The surface that the starting nanobody covered on ribonuclease P protein component 4 from Cuniculiplasma comprised a helix bearing basic side chains, a largely hydrophobic face of β-strands, and the C-terminal tail. All the structures below, and every gain, loss or unchanged result, were computational estimates rather than measurements.

Target sequence: MKPNKNETRNVALKRIDYLYNLMNSESVVPKSEIVKQIEKLSVRFDITLSKNIKRSYCKNCKYPYEHNYRLRIKKGKVLVTCLNCNNIRRFDISH

Starting nanobody: DVQLQASGGGSVQAGGSLRLSCVASQNIFDIDIMGWYRQVPGSQRERVALILGTLIIYAGSVEGRFTISRDNAKNSIYLQMNNLKPEDSAVYYCRAKDGGDYWGQGTQVTVSS

Predicted structure:
């Protein structure tokens, strides 16, 4: 008997939570592979990731920011530089 | 629309502490940017602290003394203000920005020397 889509989506949500916690712990699994797995689950099961998850890693290299980032504020924007790949991401905070 | 309610302001002597709270009145569990600003009458509103997901930025004048935190289960952010100085006196506003730009009504902080 196959679970319906809502049941499999709920399992995927729990798996994403598990992977996010694993990303923040000491693990032998490369953290960029954990992030890629989170993204695959998100796409496969049509799950919108929370901002806490989306903003925790670099979208260019898929490594968690952790302590490997620099923040600057310039002209009404927050500039987030990934220190792993030097990609810069910008967020508007102007008023 | 998101409504924000700031509380926890008051009067303290220099060196004292206060904790501000900001509660969203509607379910916001995925806000891009939240934070605290402050304003003294006659001046522009200045940024105090921001949260962008897990990333945190402080104004230089408060770094080391103020701590911003977020409780997603309570739809709340907090500002722990330690070692307060008279120049910290202001109306403090919380802000949420994610497509829309929403501000709380403010809470007065007064620090006497």
């Amino acid at each position: 008997m196959k679970p319906n889509k809502n049941e499999t989506r709920n399992v995927a949500l729990k798996r994403i939570d598990y992977l996010y916690n694993l990303m923040n712990s000491e693990s032998v699994v490369p953290k960029s592979e954990i992030v890629k797995q989170i993204e695959k689950l998100s796409v496969r099961f049509d799950i919108t990731l929370s901002k806490n998850i989306k903003r925790s890693y670099c979208k260019n290299c898929k490594y968690p920011y952790e302590h490997n980032y620099r923040l600057r504020i310039k002209k009404g924007k927050v500039l987030v530089t990934c220190l792993n790949c030097n990609n810069i991401r910008r967020f508007d905070i102007s008023h | 629309d998101v409504q924000l309610q700031a509380s926890g302001g008051g009067s303290v002597q220099a060196g004292g502490s206060l904790r501000l709270s900001c509660v969203a009145s509607q379910n916001i569990f995925d806000i891009d940017i939240m934070g605290w600003y402050r304003q003294v009458p006659g001046s522009q509103r200045e940024r105090v602290a921001l949260i962008l997901g897990t990333l945190i930025i402080y104004a230089g004048s408060v770094e080391g003394r103020f701590t911003i935190s977020r409780d997603n289960a309570k739809n709340s952010i907090y500002l722990q203000m330690n070692n307060l100085k008279p120049e910290d006196s202001a109306v403090y506003y919380c802000r949420a920005k994610d497509g829309g730009d929403y501000w709380g009504q403010g809470t007065q902080v007064t620090v006497s020397s």

Residues are numbered sequentially along each chain, not by an antibody scheme. The nanobody's CDR1 faced the helix, CDR2 lay against the strands, and CDR3 met the tail. Each mutant was made from, and compared with, the best design so far, called the template. Substitutions always refer to the binder.

## Mutant 1

Leu52→Tyr + Gly53→Asn + Ile56→Leu altered CDR2. Leu52 had packed on target Phe91, while Gly53 grazed target Asn52 and Arg55, and Ile56 grazed target Leu71. Relative to the template, predicted binding deteriorated sharply. No reliable pose emerged. Added bulk at positions 52 and 53 may have crowded the interface, but the substitutions could not be judged separately.

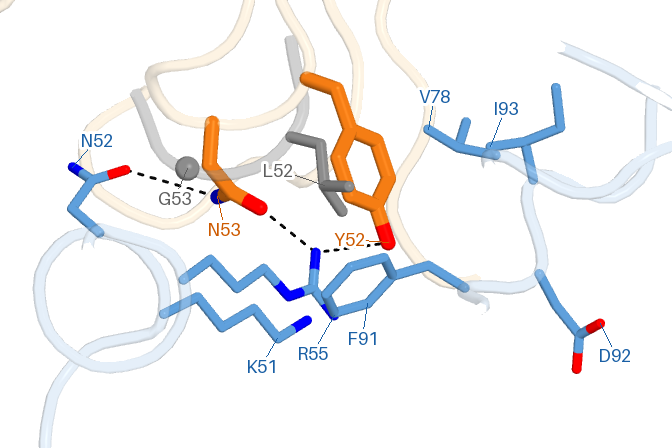
Leu52→Tyr and Gly53→Asn near target Asn52, Arg55 and Phe91, with old side chains in gray, new ones in orange and target residues in blue. Only one of the repeated predictions is pictured each time, with dashes for its possible hydrogen bonds; the text goes by what most predictions agree on, which may be fewer bonds.

## Mutant 2

Thr54→Gly + Ile57→Phe also lay in CDR2. Thr54 had lightly touched target Tyr20, Asn52, Arg55 and Ser56, and Ile57 had packed on target Leu71, Ile73 and Val78. The mutant was expected to bind more avidly, and it became the template. Phe57 still covered target Leu71 and Ile73, Gly54 only brushed target Asn52, and binder Phe29 gained a backbone hydrogen bond to that asparagine. Some contacts with target Phe91 and Ile93 were lost. The loop may have settled more comfortably, though neither substitution could be credited alone.

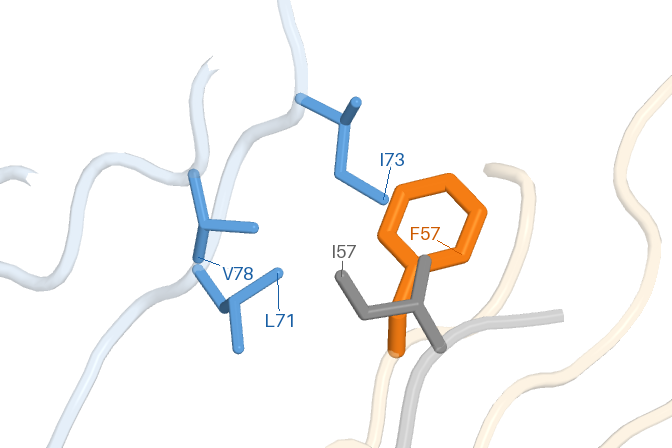
Ile57→Phe beside target Leu71, Ile73 and Val78.

## Mutant 3

Gly53→Tyr placed a ring where the binder had only skimmed target Lys51, Asn52 and Arg55. According to the structural model, it decreased binding. Tyr53 packed on target Arg55, Phe91 and Asp92 and hydrogen-bonded to the Asp92 backbone, but binder Asp30 and Asp32 lost some contacts with target Ser50 and Lys51. Accommodating the ring probably disturbed CDR1.

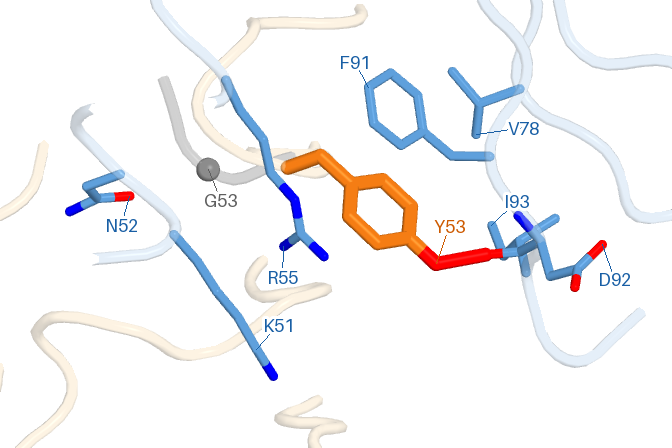
Gly53→Tyr among target Lys51, Arg55, Phe91 and Asp92.

## Mutant 4

Asp30→Asn + Gly53→Leu changed the same glycine and a CDR1 aspartate that had packed on target Ser50 and Lys51 and hydrogen-bonded to the Lys51 backbone. Predicted binding fell far below that of the template. The complex could not be modelled with confidence. Bulk at position 53 was a plausible cause, although the lost charge may have contributed.

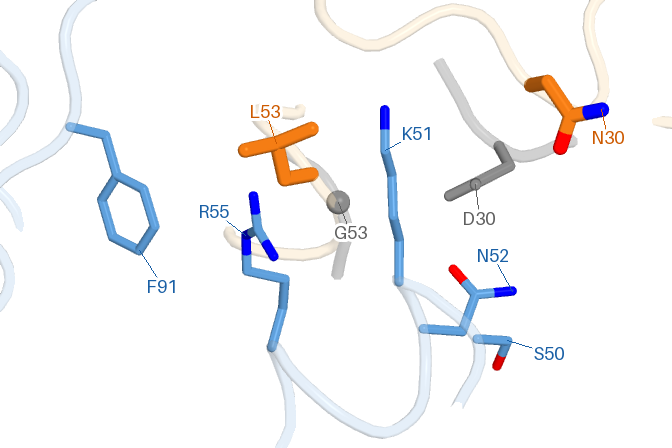
Gly53→Leu and Asp30→Asn near target Ser50, Lys51 and Arg55.

## Mutant 5

Asp30→Ile + Asp32→Gly replaced both CDR1 aspartates. Asp30 had met target Ser50 and Lys51, while Asp32 had packed on that lysine and held target Arg55 through a salt bridge and a backbone hydrogen bond. The mutant was expected to bind far less avidly. It had no dependable pose, plausibly because neither replacement could complement the positive charge of the helix.

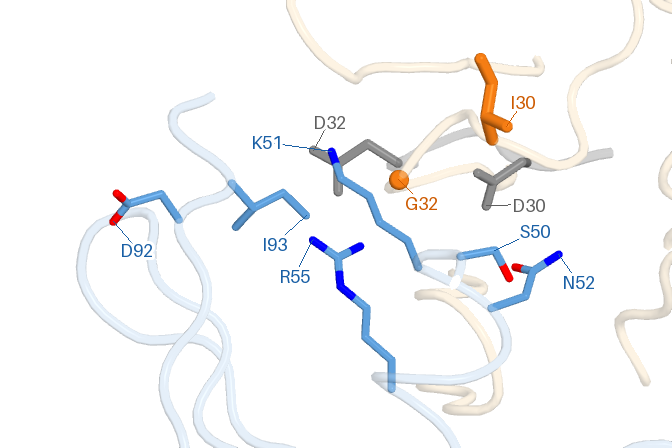
Asp32→Gly and Asp30→Ile facing target Ser50, Lys51 and Arg55.

## Mutant 6

Leu55→Phe + Phe57→Ser altered the hydrophobic part of CDR2. Leu55 had nestled among target Arg55, Tyr65, Tyr69, Leu71 and Phe91, and Phe57 had rested on target Leu71 and Ile73. In the model, the pair greatly decreased binding, leaving no credible pose. A small polar serine would cover the strands poorly, and the larger ring at position 55 may have added strain.

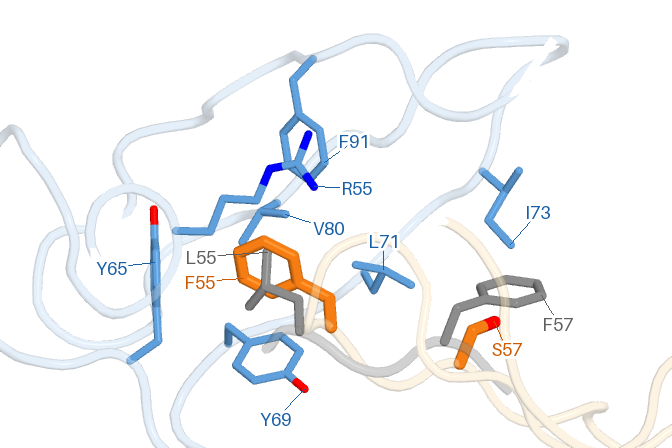
Leu55→Phe and Phe57→Ser against target Tyr65, Tyr69, Leu71 and Ile73.

## Mutant 7

Gly53→His introduced a polar ring at the binder's glancing contact with target Lys51, Asn52 and Arg55. Relative to the template, computed binding deteriorated. His53 packed on and hydrogen-bonded to target Arg55, but binder Leu55 no longer packed on that arginine, nor binder Asp32 on target Lys51. As with tyrosine, the new contacts apparently came at the expense of existing ones.

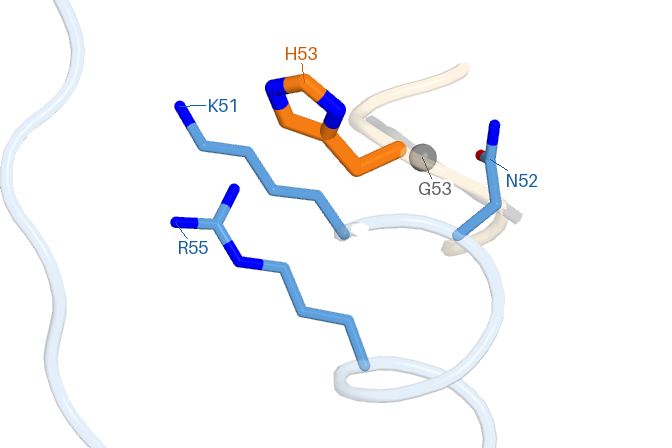
Gly53→His beside target Lys51, Asn52 and Arg55.

## Mutant 8

Asp32→Glu + Leu50→Met + Leu52→Thr spanned CDR1 and CDR2. Asp32 had engaged target Lys51 and Arg55, Leu50 had grazed target Ile73, and Leu52 had packed on target Leu71 and Val78. The mutant was predicted to bind much less avidly. Glu32 formed salt bridges with both basic residues, Met50 packed on target Ile73, and Thr52 hydrogen-bonded to target Arg55. These gains may not have repaid the loss of Leu52's hydrophobic packing, though no single cause was isolated.

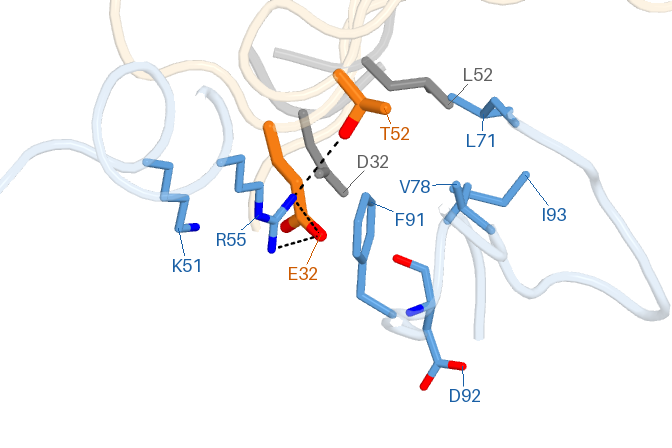
Asp32→Glu and Leu52→Thr near target Lys51, Arg55, Leu71 and Val78.

## Mutant 9

Phe29→Tyr + Asp32→Asn + Leu55→Phe changed the binder's contact with target Asn52, its salt bridge to target Arg55, and the leucine lying against target Tyr65, Tyr69 and Leu71. According to the structural model, the combination decreased binding. Tyr29 behaved like its predecessor and Phe55 additionally reached target Val80, but binder Leu52 left target Leu71. Asn32 offered only hydrogen bonds to target Lys51 and Arg55. Either lost charge or added bulk could have been responsible.

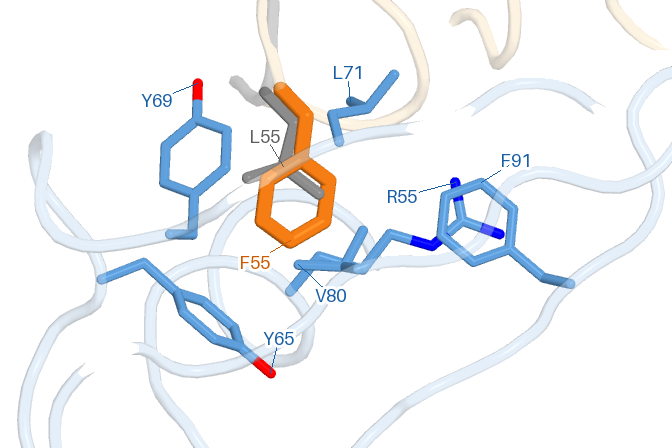
Leu55→Phe among target Tyr65, Tyr69, Leu71, Val80 and Phe91.

## Mutant 10

In Phe29→Ser + Asp30→Gln + Phe57→Leu, the old residues had contacted, respectively, target Asn52, target Ser50 and Lys51, and target Leu71 and Ile73. Predicted binding improved, and this mutant became the template. The pose shifted: Ser29 made a backbone-to-backbone hydrogen bond with target Lys51, Gln30 bonded to the backbone of target Leu49, and Leu57 kept the ring's partners. Binder Asp32 gained a salt bridge to target Lys51, and binder Leu52 moved from target Leu71 to Phe91. A better seating of CDR1 was a likely explanation, and the charge at position 30 appeared dispensable.

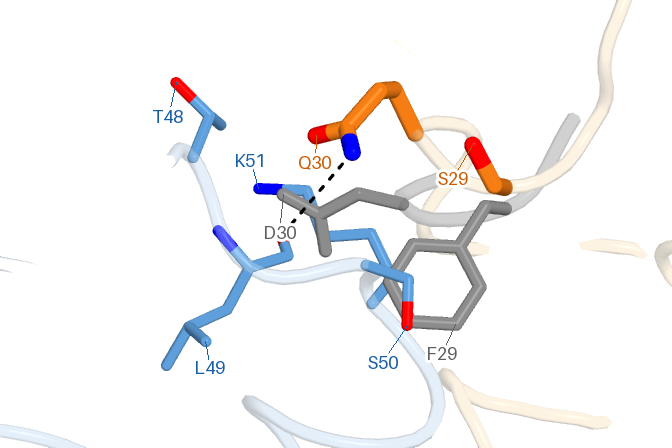
Asp30→Gln and Phe29→Ser near target Thr48, Leu49, Ser50 and Lys51, with the earlier binder superimposed on the mutant's pose.

## Mutant 11

Leu57→Phe restored the ring where leucine had packed on target Leu71 and Ile73. The mutant was expected to bind about as well as the template, which was retained. Phe57 touched the same partners. Either hydrophobic side chain seemed to serve, suggesting that the preceding gain arose mainly in CDR1.

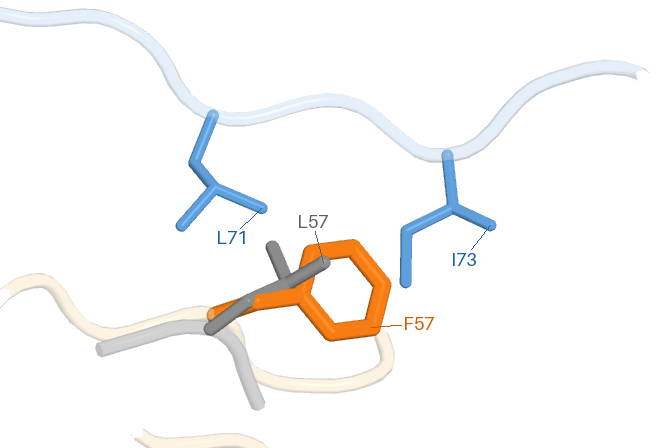
Leu57→Phe against target Leu71 and Ile73.

## Mutant 12

Arg95→Lys changed a CDR3 residue that had hydrogen-bonded to the backbone of target Ile93 and Ser94. In the structural model, it greatly decreased binding. Lys95 kept those partners, so local contacts did not explain the result. Farther away, binder Gln30, Asp32 and Asn72 lost polar links to target Leu49, Lys51 and Asn52, respectively. Arginine's longer reach and flat guanidinium group may have helped orient the whole binder.

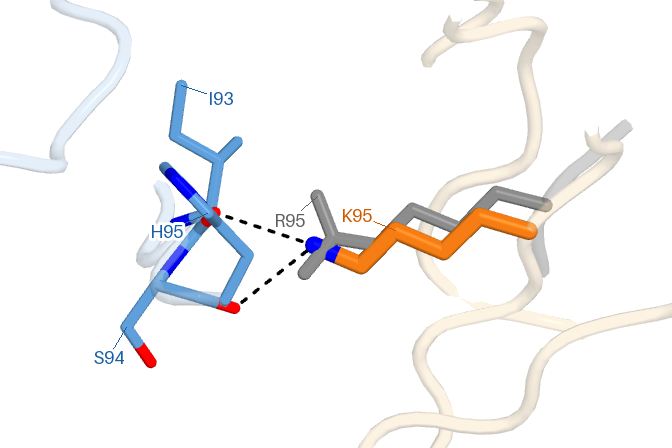
Arg95→Lys beside target Ile93, Ser94 and His95.

## Mutant 13

Ile56→Pro replaced a CDR2 residue that had only brushed target Tyr69 and Leu71. Relative to the template, computed binding improved, and the proline was carried forward. Pro56 touched the same residues just as lightly, while binder Leu50 and Leu55 lost packing on target Ile93 and Val80, respectively. The contacts did not account for the gain. Proline restricts the backbone and may have held the loop in a suitable shape.

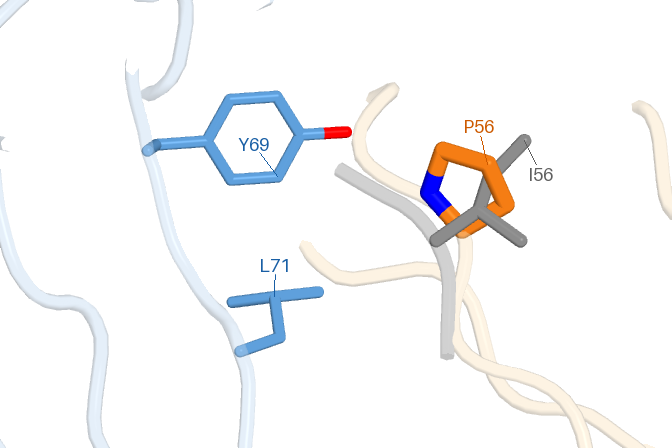
Ile56→Pro near target Tyr69 and Leu71.

## Mutant 14

Ile31→Val + Ile33→Ser + Leu50→Ile altered residues in CDR1 and CDR2. Ile31 had grazed target Lys51, Ile33 had packed on target Ile93, and Leu50 on target Val78. The mutant was expected to bind far less avidly, and no trustworthy pose was found. Loss of hydrophobic cover over target Ile93 was a plausible cause, but the other substitutions could not be excluded.

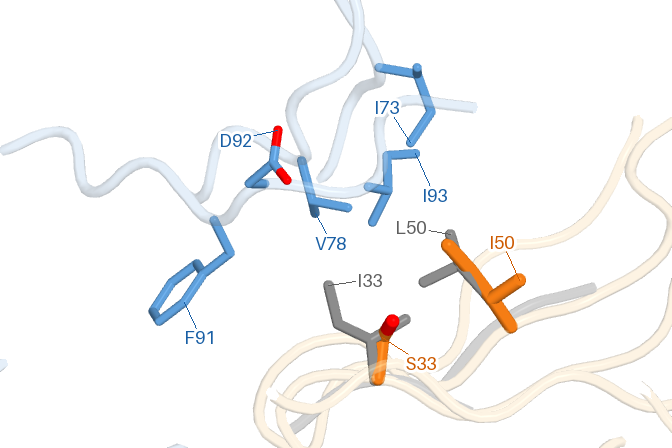
Ile33→Ser and Leu50→Ile near target Val78, Phe91 and Ile93, with the mutant superimposed on the template's pose.

## Mutant 15

Gln30→Ser + Leu57→Phe + Asp101→Ala involved every CDR. Gln30 had bonded to the backbone of target Leu49, Leu57 had packed on target Leu71, Arg72 and Ile73, and Asp101 had skimmed target Ser94 and His95. According to the model, binding was essentially unaffected, and the template stood. Ser30 and Ala101 made little contact, Phe57 covered target Leu71 and Ile73, and binder Lys97 gained a hydrogen bond to the backbone of target Ser94. The Gln30 bond therefore seemed inessential, unless its loss was offset.

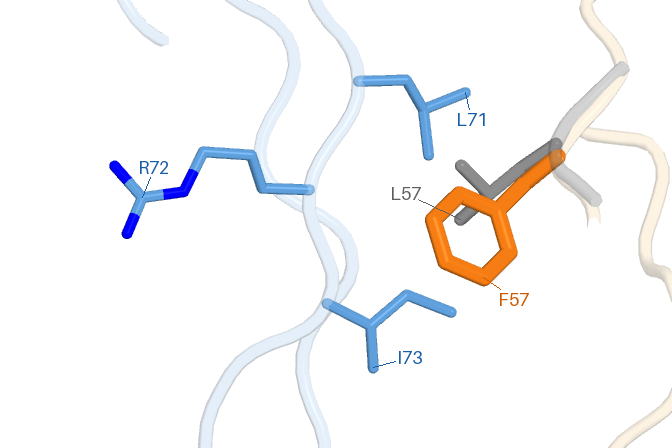
Leu57→Phe beside target Leu71, Arg72 and Ile73.

## Mutant 16

Leu55→Phe + Leu57→Ile changed CDR2 leucines that had packed, respectively, on target Tyr65 and Tyr69 and on target Leu71, Arg72 and Ile73. Predicted binding deteriorated steeply. Phe55 additionally reached target Arg55 and Leu71, and Ile57 traded target Arg72 for Val78, which binder Leu50 no longer packed against. Every mutant containing Phe55 had lost ground, hinting that the ring fitted poorly, although it was never tried alone.

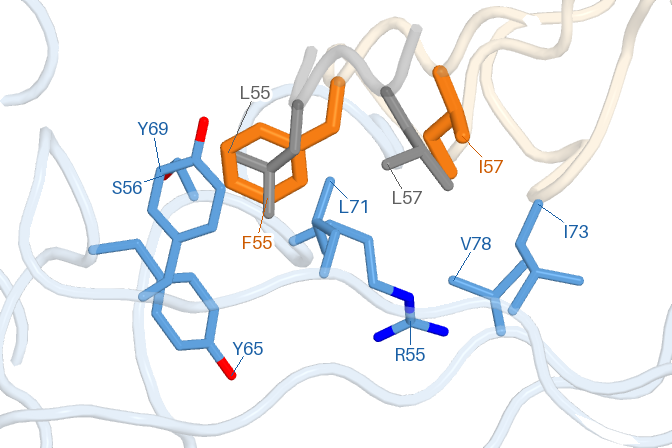
Leu55→Phe and Leu57→Ile against target Tyr65, Tyr69, Leu71, Ile73 and Val78.

## Mutant 17

Gly53→Glu put an acid where glycine had skimmed target Lys51, Asn52 and Arg55. The mutant was predicted to bind much less avidly than the template. Glu53 formed salt bridges with target Arg55 and Arg89 and packed on target Phe91, yet binder Ser29 and Gln30 lost their bonds to the target backbone. Even a side chain of complementary charge appeared to unseat CDR1.

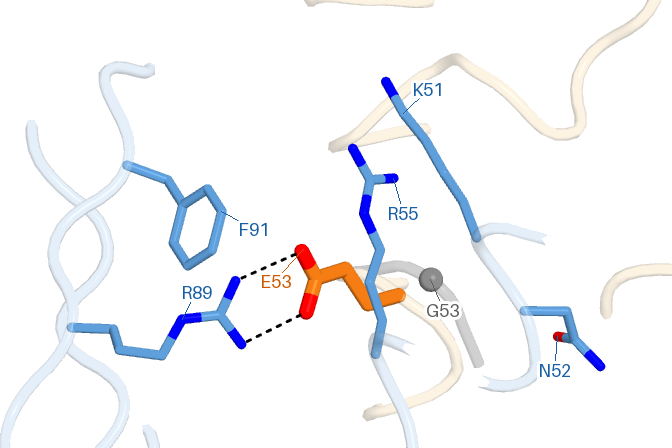
Gly53→Glu among target Arg55, Arg89 and Phe91.

## The resulting design

The best design was mutant 13, which differed from the start by Phe29→Ser + Asp30→Gln + Thr54→Gly + Ile56→Pro + Ile57→Leu. Its interface was modelled with confidence, and it was predicted to bind far better than the starting nanobody.

Final sequence: DVQLQASGGGSVQAGGSLRLSCVASQNISQIDIMGWYRQVPGSQRERVALILGGLPLYAGSVEGRFTISRDNAKNSIYLQMNNLKPEDSAVYYCRAKDGGDYWGQGTQVTVSS

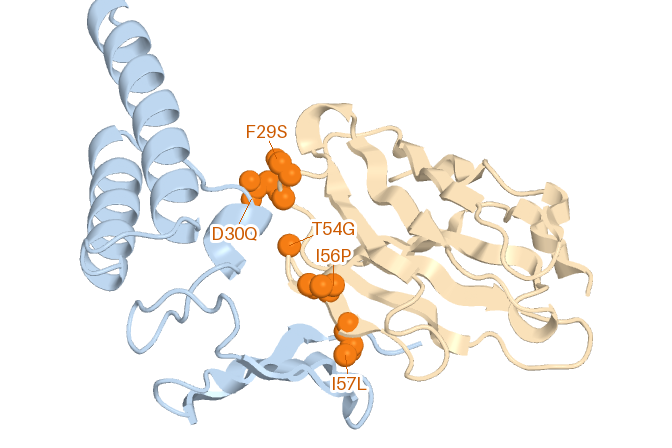
The whole final complex, with the target in pale blue, the binder in pale orange and the side chains that differ from the start as orange spheres.

At the helix, the predictions favored binder Asp32 paired with target Lys51 and Arg55, and Ser29 near the target backbone, with some latitude at position 30. Framework Arg70 and Asn72 of the binder added hydrogen bonds to target Asn52. On the strands, they favored leucines at binder positions 50, 52 and 55, against target Val78, Phe91 and the Tyr65 and Tyr69 pair, respectively. Leucine or phenylalanine at position 57 served to cover target Leu71 and Ile73. At the tail, binder Arg95 held the target backbone, Lys97 paired with target Asp92, and Ile33 covered target Ile93.

The predictions also favored a CDR2 with glycine at position 53 and proline at 56, together with the Gly54 that arrived in a double mutant. The clearest things to avoid were a side chain at binder position 53 and lysine at 95. Replacing Asp32, enlarging Leu55, or making positions 33, 52 or 57 small and polar also fared poorly, but only combinations were tested. Throughout, extra contacts counted for little when they appeared to disturb the fit of the neighboring loops.